Sequence variants of a minibinder against a GRAM domain-containing protein

The target is a GRAM domain-containing protein from Bacteroidota, possibly a single domain of it.

Target sequence: MNKYLEQLLEIEIIAKSEPASMLHADNKRCNGRLILSGKRLLFICNGNENPEIDIDLDTINALAHESQFVDHNILTINYLQYETARFTVIDYDSWEIAIEHQRMTPHISAPSFLN

Starting binder sequence: PEERVRKVAEEYARLEKKDKGPVEIEIELVPDDDDDGKDYWIARFEYPREIEYKDRNGNDKRLTGTREFKLFFSEDGKDLLKTYRATYYNNEDN

A model of the two together, with the target as the first chain:
């Protein structure tokens, strides 16, 4: 059980969580899990305790679908002024829809129970 | 080879833009920076994208931006090697 993810689940509602691979510029890759909440997009490599990527959804400037012969589902995210992250995911369209939905409806914490 | 690239790119543009009016397709032969690489073609076009929604307070909001397509072809124009479809958001505070 990933400790960072356990702590996140106490304060944020997870909208989507799937296996994915993070792609580096030199074609090196790390298999792990891509996780979306109302506030952030996280990537955690298998076996690591800390995320490799933690992207504030409000800083995302572009989402891109890269499709090529050996991999039809590369999700590219441009964020902040100059940052780029690339992931191989199961289905790009489902991630685009989920990310856009979370950006349109600000993050939702656990419901407030007021008397 | 350029004509092959243009025909394919025009088909993609027609299917994607629908009612957005004509788009200009820019076509370029790009040299590969690697010594062992091959040149490739890029065909590129773009059009506006807009999603209207209501936030939790009932306020009208828009997620607006530009959708860009890049199509990458082999040097002879026969193979579509890669497609790149990006949505660039206008991050306005509304």
């Amino acid at each position: 059980m990933n400790k960072y993810l356990e702590q996140l689940l106490e304060i944020e509602i997870i909208a989507k969580s799937e296996p994915a691979s993070m792609l580096h510029a030199d074609n090196k890759r790390c298999n792990g899990r891509l996780i979306l909440s109302g506030k952030r997009l996280l990537f955690i490599c298998n076996g690591n305790e800390n995320p490799e990527i933690d992207i504030d959804l409000d800083t995302i400037n572009a989402l891109a679908h890269e499709s090529q012969f050996v991999d039809h589902n590369i999700l590219t995210i441009n964020y902040l002024q100059y940052e780029t992250a690339r992931f191989t995911v199961i289905d790009y369209d489902s991630w685009e829809i989920a990310i856009e939905h979370q950006r349109m409806t600000p993050h939702i914490s656990a419901p407030s129970f007021l008397n | 080879p350029e004509e092959r690239v243009r025909k394919v790119a025009e088909e993609y543009a027609r299917l994607e833009k629908k009612d957005k009016g004509p788009v200009e397709i820019e076509i370029e032969l790009v040299p590969d920076d690697d010594d062992d690489g091959k040149d490739y073609w890029i065909a590129r076009f773009e059009y506006p994208r807009e999603i209207e929604y209501k936030d939790r307070n009932g306020n009208d909001k828009r997620l607006t931006g530009t959708r860009e397509f890049k199509l990458f072809f082999s040097e002879d124009g026969k193979d579509l090697l890669k497609t790149y479809r990006a949505t660039y958001y206008n991050n306005e505070d509304n």

All structures and binding changes described here are computational predictions, not experimental observations.

Relative to the starting design, R56K and Y89F are predicted to make a much poorer binder. Binder Tyr89, on the fourth strand, pairs its backbone with target Asn61, packs against target Ala62, Leu63 and Glu100, and hydrogen-bonds to that glutamate. Phe89 keeps the pairing and packing but has no hydroxyl for Glu100, and binder Asn91 loses its bonds to target Asn61 and Arg103. Since loop residue Arg56 only grazed the target, the missing hydroxyl is the likelier cause. The starting design remains the working design.

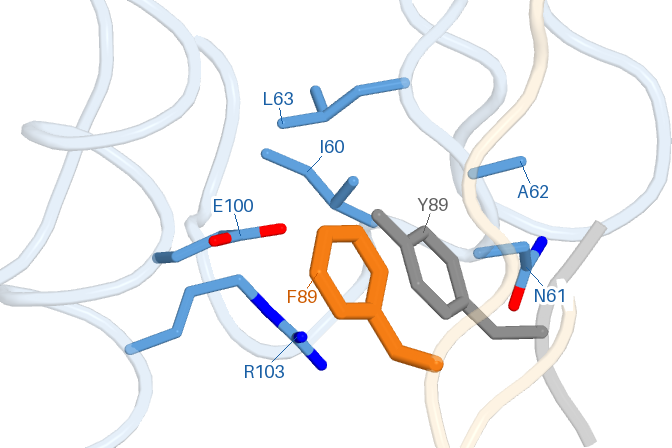
Y89F, with the old side chain in gray, the new one in orange and target residues, including Asn61, Glu100 and Arg103, in blue. Dashes in these pictures mark polar contacts in a single prediction; a bond that most other predictions lack is treated as absent in the text.

In the Y84R and D93P variant, the binder's predicted hold on the target is stronger. On the fourth strand, Tyr84 rested against target Ala64; Arg84 does so too and adds packing and a salt bridge with target Glu66, taking over from binder Lys82. Binder Arg85 gives up its salt bridge to target Glu96. A long cationic side chain plausibly suits this spot beside a carboxylate, although Pro93, which makes no steady contact, could contribute by stiffening its loop. Both mutations enter the working design.

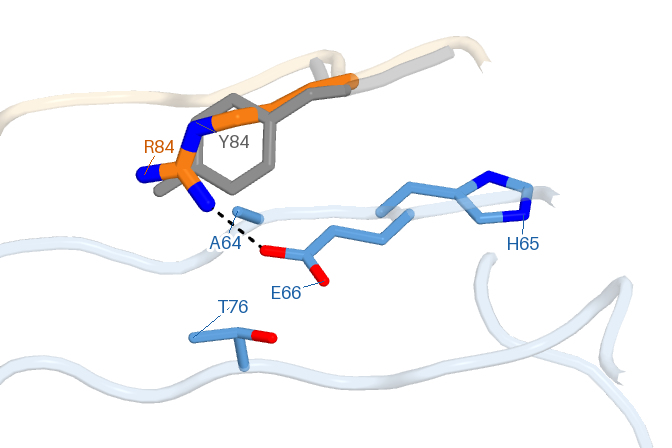
Y84R beside target Ala64, His65, Glu66 and Thr76.

If the working design receives R49H, R67K, R85W and Y88A, it is expected to bind far less strongly. The arginines at binder positions 49, 67 and 85 formed salt bridges with Glu100, Glu96 and Asp93 of a target helix, and no replacement does. Trp85 finds target His65 and Tyr92 instead, Ala88 no longer covers target Ala62, and the binder shifts. The combined loss of charge pairing and packing probably outweighs the new tryptophan contacts.

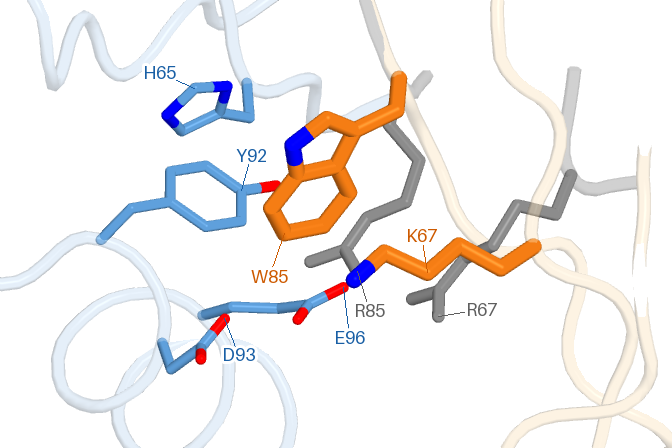
R85W and R67K with target His65, Tyr92, Asp93 and Glu96.

Judged against the working design, the variant with L81A, R84L, T87V and Y89H has a much looser modelled hold. Binder His89 hydrogen-bonds to target Glu100 and Arg103 but loses the backbone pairing with Asn61 and the packing on the target strand, so a polar contact alone seems unable to replace tyrosine. Leu84 forfeits the salt bridge to target Glu66. Val87 keeps its backbone bond to target Leu63, and Ala81 stays peripheral.

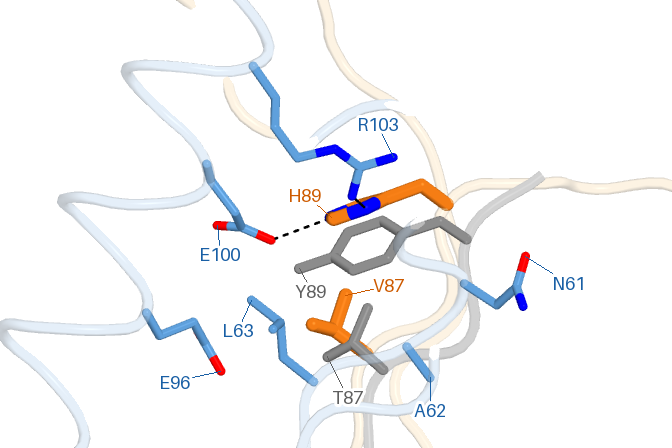
Y89H and T87V with target Asn61, Leu63, Glu100 and Arg103.

Upon mutation with I51M, L63V, R85E and Y89R, the complex is predicted to form much less readily. Binder Arg89 pairs with target Glu100, but it leaves the target strand and brings a positive charge close to target Arg103. Glu85 puts an acid where arginine paired with target Asp93. On the binder's second and third strands, Met51 loses target Met104 and the shorter Val63 loses target Glu100. Charge repulsion and thinner packing may both contribute.

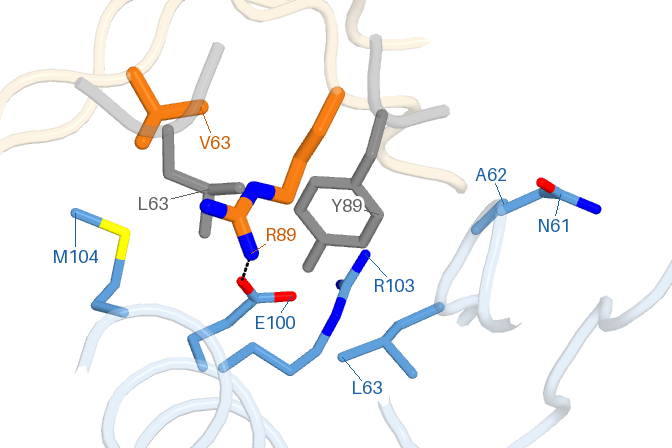
Y89R and L63V with target Asn61, Glu100, Arg103 and Met104.

Relative to the working design, L81M, R84M, R85Q and A86S give a much poorer predicted binder. The neutral Met84 and Gln85 cannot form the arginines' salt bridges to target Glu66 and Asp93, though the backbone bond from binder position 85 to target His65 survives. Ser86 still sits against target Ala64, and Met81 hardly engages the target. Removing neighboring positive charges that face an acidic surface is a plausible cause, but no mutation is isolated.

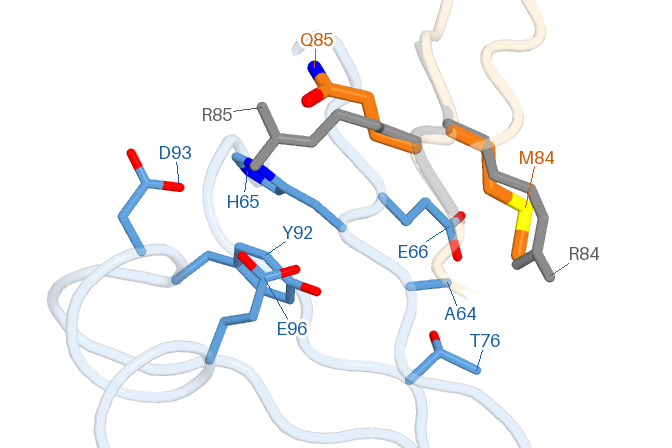
R85Q and R84M with target Ala64, His65, Glu66 and Asp93.

In the variant carrying R56D, L81K, R85E and Y88D, the computed hold is far weaker. Binder Glu85 loses the salt bridge to target Asp93, Asp88 abandons target Ala62, and Asp56 leaves target Pro106, against which Arg56 packs in the working design. Lys81 remains marginal. The binder moves, breaking the backbone bond between its Thr87 and target Leu63. Added negative charge probably fits poorly on this acidic face.

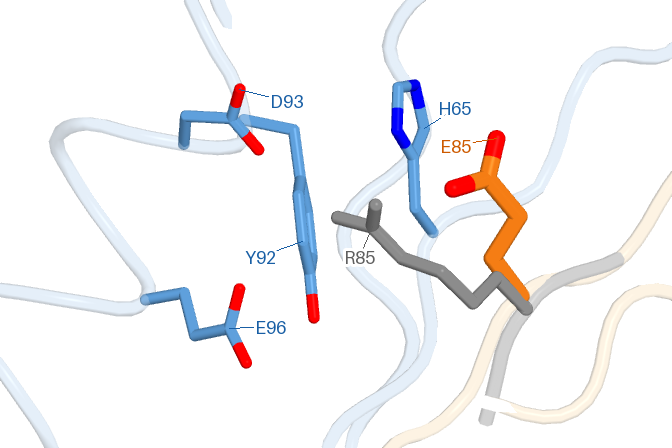
R85E with target His65, Tyr92, Asp93 and Glu96.

If I51A, L81V, R85N and A86V are introduced, the binder is expected to bind much less strongly. Ala51 no longer reaches target Met104, and Asn85 keeps only the backbone bond to target His65. Val86 still packs on target Ala64, while Val81 stays at the margin. The binder again sits differently, perhaps because it has less grip on the target helix or because the branched Val86 needs more room than alanine.

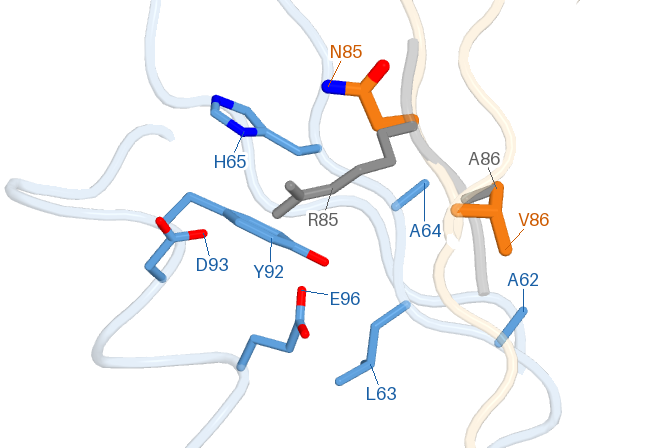
R85N and A86V with target Ala64, His65, Asp93 and Glu96.

Judged against the working design, the predicted hold of the T83S and Y88V variant is looser. Binder Ser83 preserves the backbone bond to target Ser67, whereas Val88 only brushes target Ala62, which the tyrosine ring covered. This suggests that a large side chain is needed to reach the small alanine, although serine's lower preference for strands could also matter.

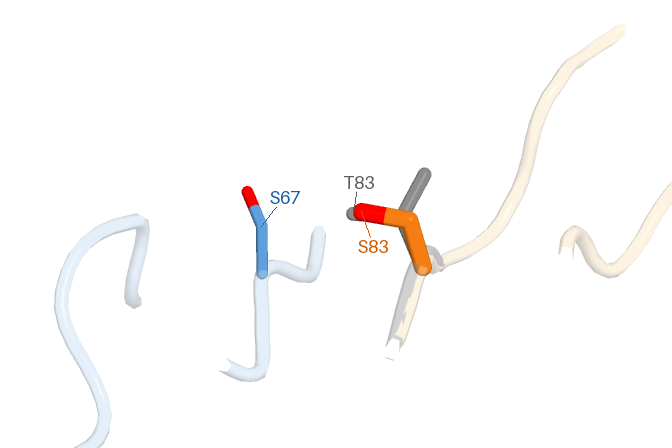
T83S beside target Ser67.

Upon mutation with R49H, L63M, R84M and Y89A, the modelled complex forms far less readily. Target Glu100 loses its salt bridge with binder Arg49, its packing with binder Leu63 and its hydrogen bond with binder Tyr89. Ala89 also loses the pairing with target Asn61, and Met84 trades target Ala64 and Glu66 for Thr76. Stripping the partners from Glu100 probably explains much of the decline.

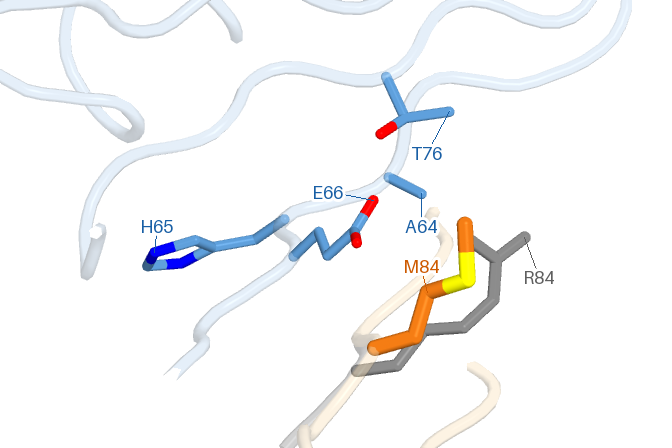
R84M with target Ala64, His65, Glu66 and Thr76.

Relative to the working design, L81V, R84K, A86N and Y89Q are predicted to make a much poorer binder. All lie on the fourth strand, where Arg84, Ala86 and Tyr89 engaged target Glu66, Ala64 and Glu100, respectively. The variant cannot be placed reliably on the target, so there are no new contacts with which to explain the result.

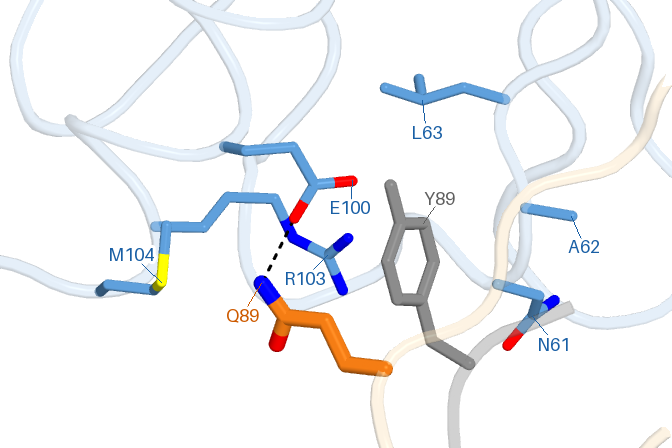
Y89Q with target Asn61, Leu63, Glu100 and Arg103.

In the R67M and R85K variant, the predicted hold is essentially unchanged. Binder Met67, on the third strand, loses the salt bridge to target Glu96, and Lys85 loses that to target Asp93 while keeping its backbone bond to His65. These pairings therefore appear dispensable, and their loss alone is unlikely to explain the earlier declines. Lysine does preserve the positive charge at position 85, which may still help near the acidic helix. The working design is retained.

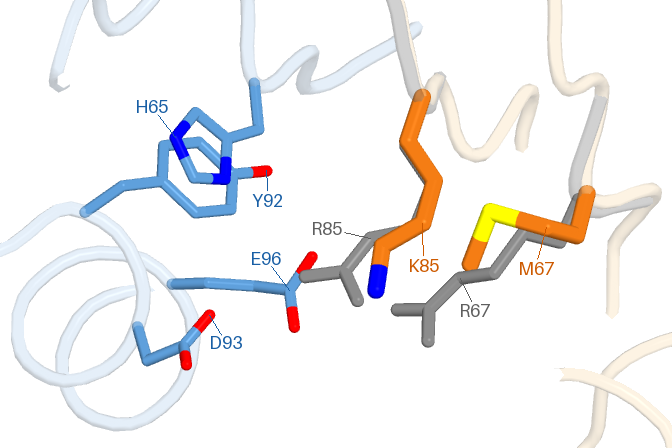
R85K and R67M with target His65, Tyr92, Asp93 and Glu96.

If the binder carries Y53G and Y89M, it is expected to bind less strongly. Gly53, on the second strand, has no side chain to lay against target Met104. Binder Met89 keeps the backbone bond to target Asn61 and packs against target Leu63, Glu100 and Arg103, but cannot donate a hydrogen bond to the glutamate. Either loss could be responsible. The contacts do not explain why the decline is milder than in the Phe89 variant.

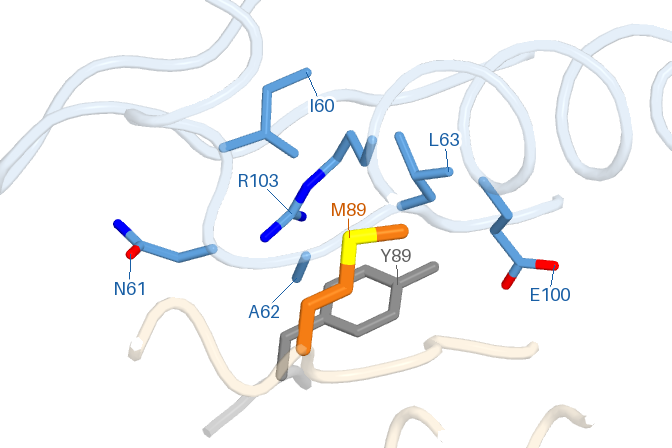
Y89M with target Asn61, Leu63, Glu100 and Arg103.

Judged against the working design, the variant with Y40F, E50R, K82Y and E92K has a firmer predicted hold. On the fourth strand, Lys82 lay against target Gln68; Tyr82 instead packs on target Glu66 and hydrogen-bonds to it, while binder Arg84 keeps its packing there but loses the salt bridge. Binder Tyr53 gains contact with target His101, and binder Arg56 leaves target Pro106. Tyr82 is the only new residue in steady contact, making it a likely contributor, though Arg50 and Lys92 add positive charge that may suit the acidic face. All these mutations are carried into the working design.

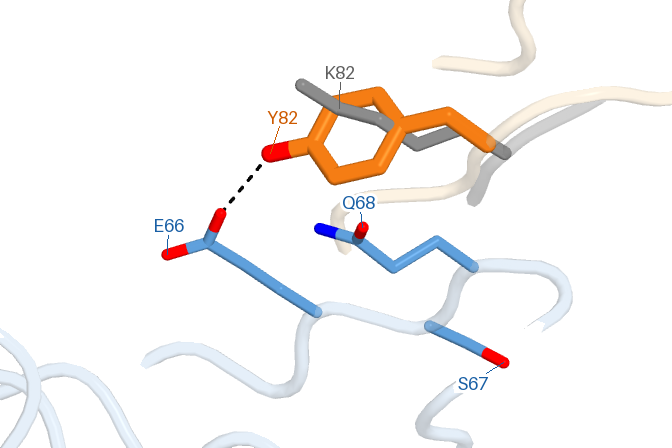
K82Y beside target Glu66, Ser67 and Gln68.

Upon mutation with R62M and Y89H, the complex is predicted to form much less readily. Binder His89 retains the backbone bond to target Asn61 and hydrogen-bonds to target Arg103, but loses the tyrosine's packing and its bond to Glu100. Binder Ile51 and Leu63 also come away from that glutamate. Arg62, on the third strand, only skimmed target Met104, so the smaller ring at position 89 is the more probable cause.

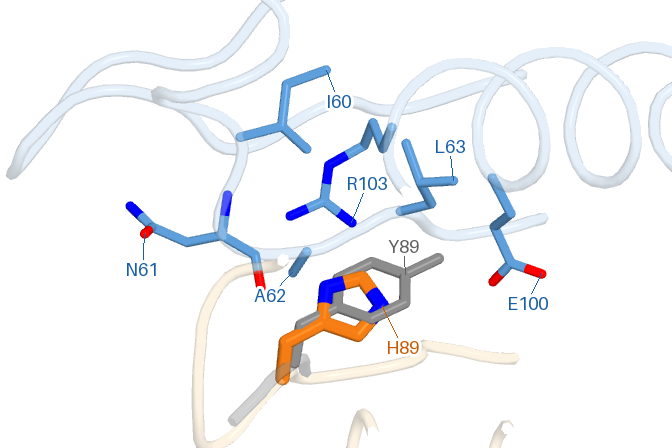
Y89H with target Asn61, Leu63, Glu100 and Arg103.

Relative to the working design, R67K, L81Y, R85V and Y89E yield a much poorer predicted binder. Binder Glu89 forms a salt bridge with target Arg103 but gives up the backbone pairing, the packing and the bond to Glu100, whose charge it shares. Lys67 and Val85 make no salt bridges, and Tyr81 remains peripheral. The binder shifts and its second strand loses contacts with the target helix, probably owing in part to the missing Tyr89.

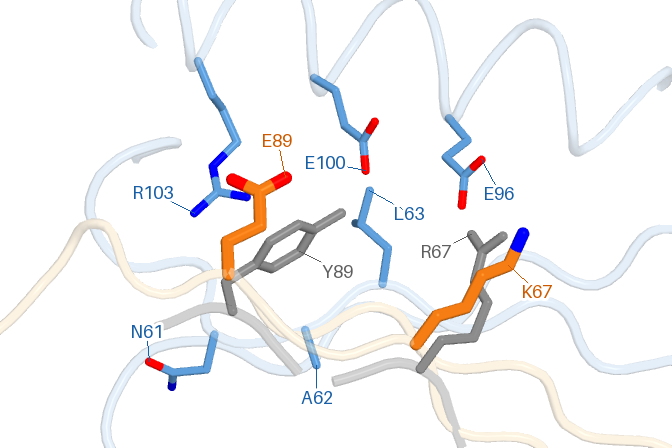
Y89E and R67K with target Asn61, Glu96, Glu100 and Arg103.

The best design overall carries Y40F, E50R, K82Y, Y84R, E92K and D93P. It is predicted to bind much more strongly than the starting design, with a confidently modelled interface.

Final binder sequence: PEERVRKVAEEYARLEKKDKGPVEIEIELVPDDDDDGKDFWIARFEYPRRIEYKDRNGNDKRLTGTREFKLFFSEDGKDLLYTRRATYYNNKPN

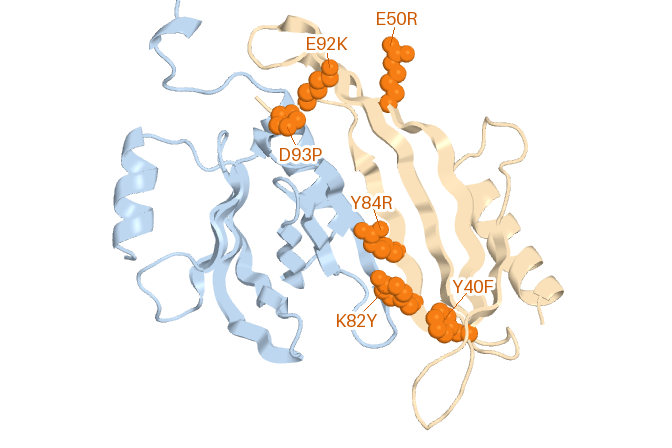
The final complex, with the target in pale blue, the binder in pale orange and side chains that differ from the start as orange spheres.

The predictions favor a binder strand that pairs through the backbones of positions 83, 85, 87 and 89 with target Ser67, His65, Leu63 and Asn61. Tyrosine is preferred at binder position 89, apparently because it both packs against the target strand and hydrogen-bonds to Glu100; every variant replacing it fares worse, though always alongside other mutations. The favored strand also has Tyr82 and Arg84 against target Glu66, the small Ala86 against Ala64 and the large Tyr88 over Ala62. On the target helix, the predictions favor binder Arg49 pairing with Glu96 and Glu100, and the bulky Ile51, Tyr53 and Leu63 covering Glu100, His101 and Met104. Binder position 85 does best with arginine or lysine, while the salt bridge from position 67 appears optional. The changes to avoid are acidic residues facing the target's carboxylates, smaller side chains at binder positions 51, 53, 63 and 88, and any exchange of Tyr89 for a residue offering only packing or only a polar contact.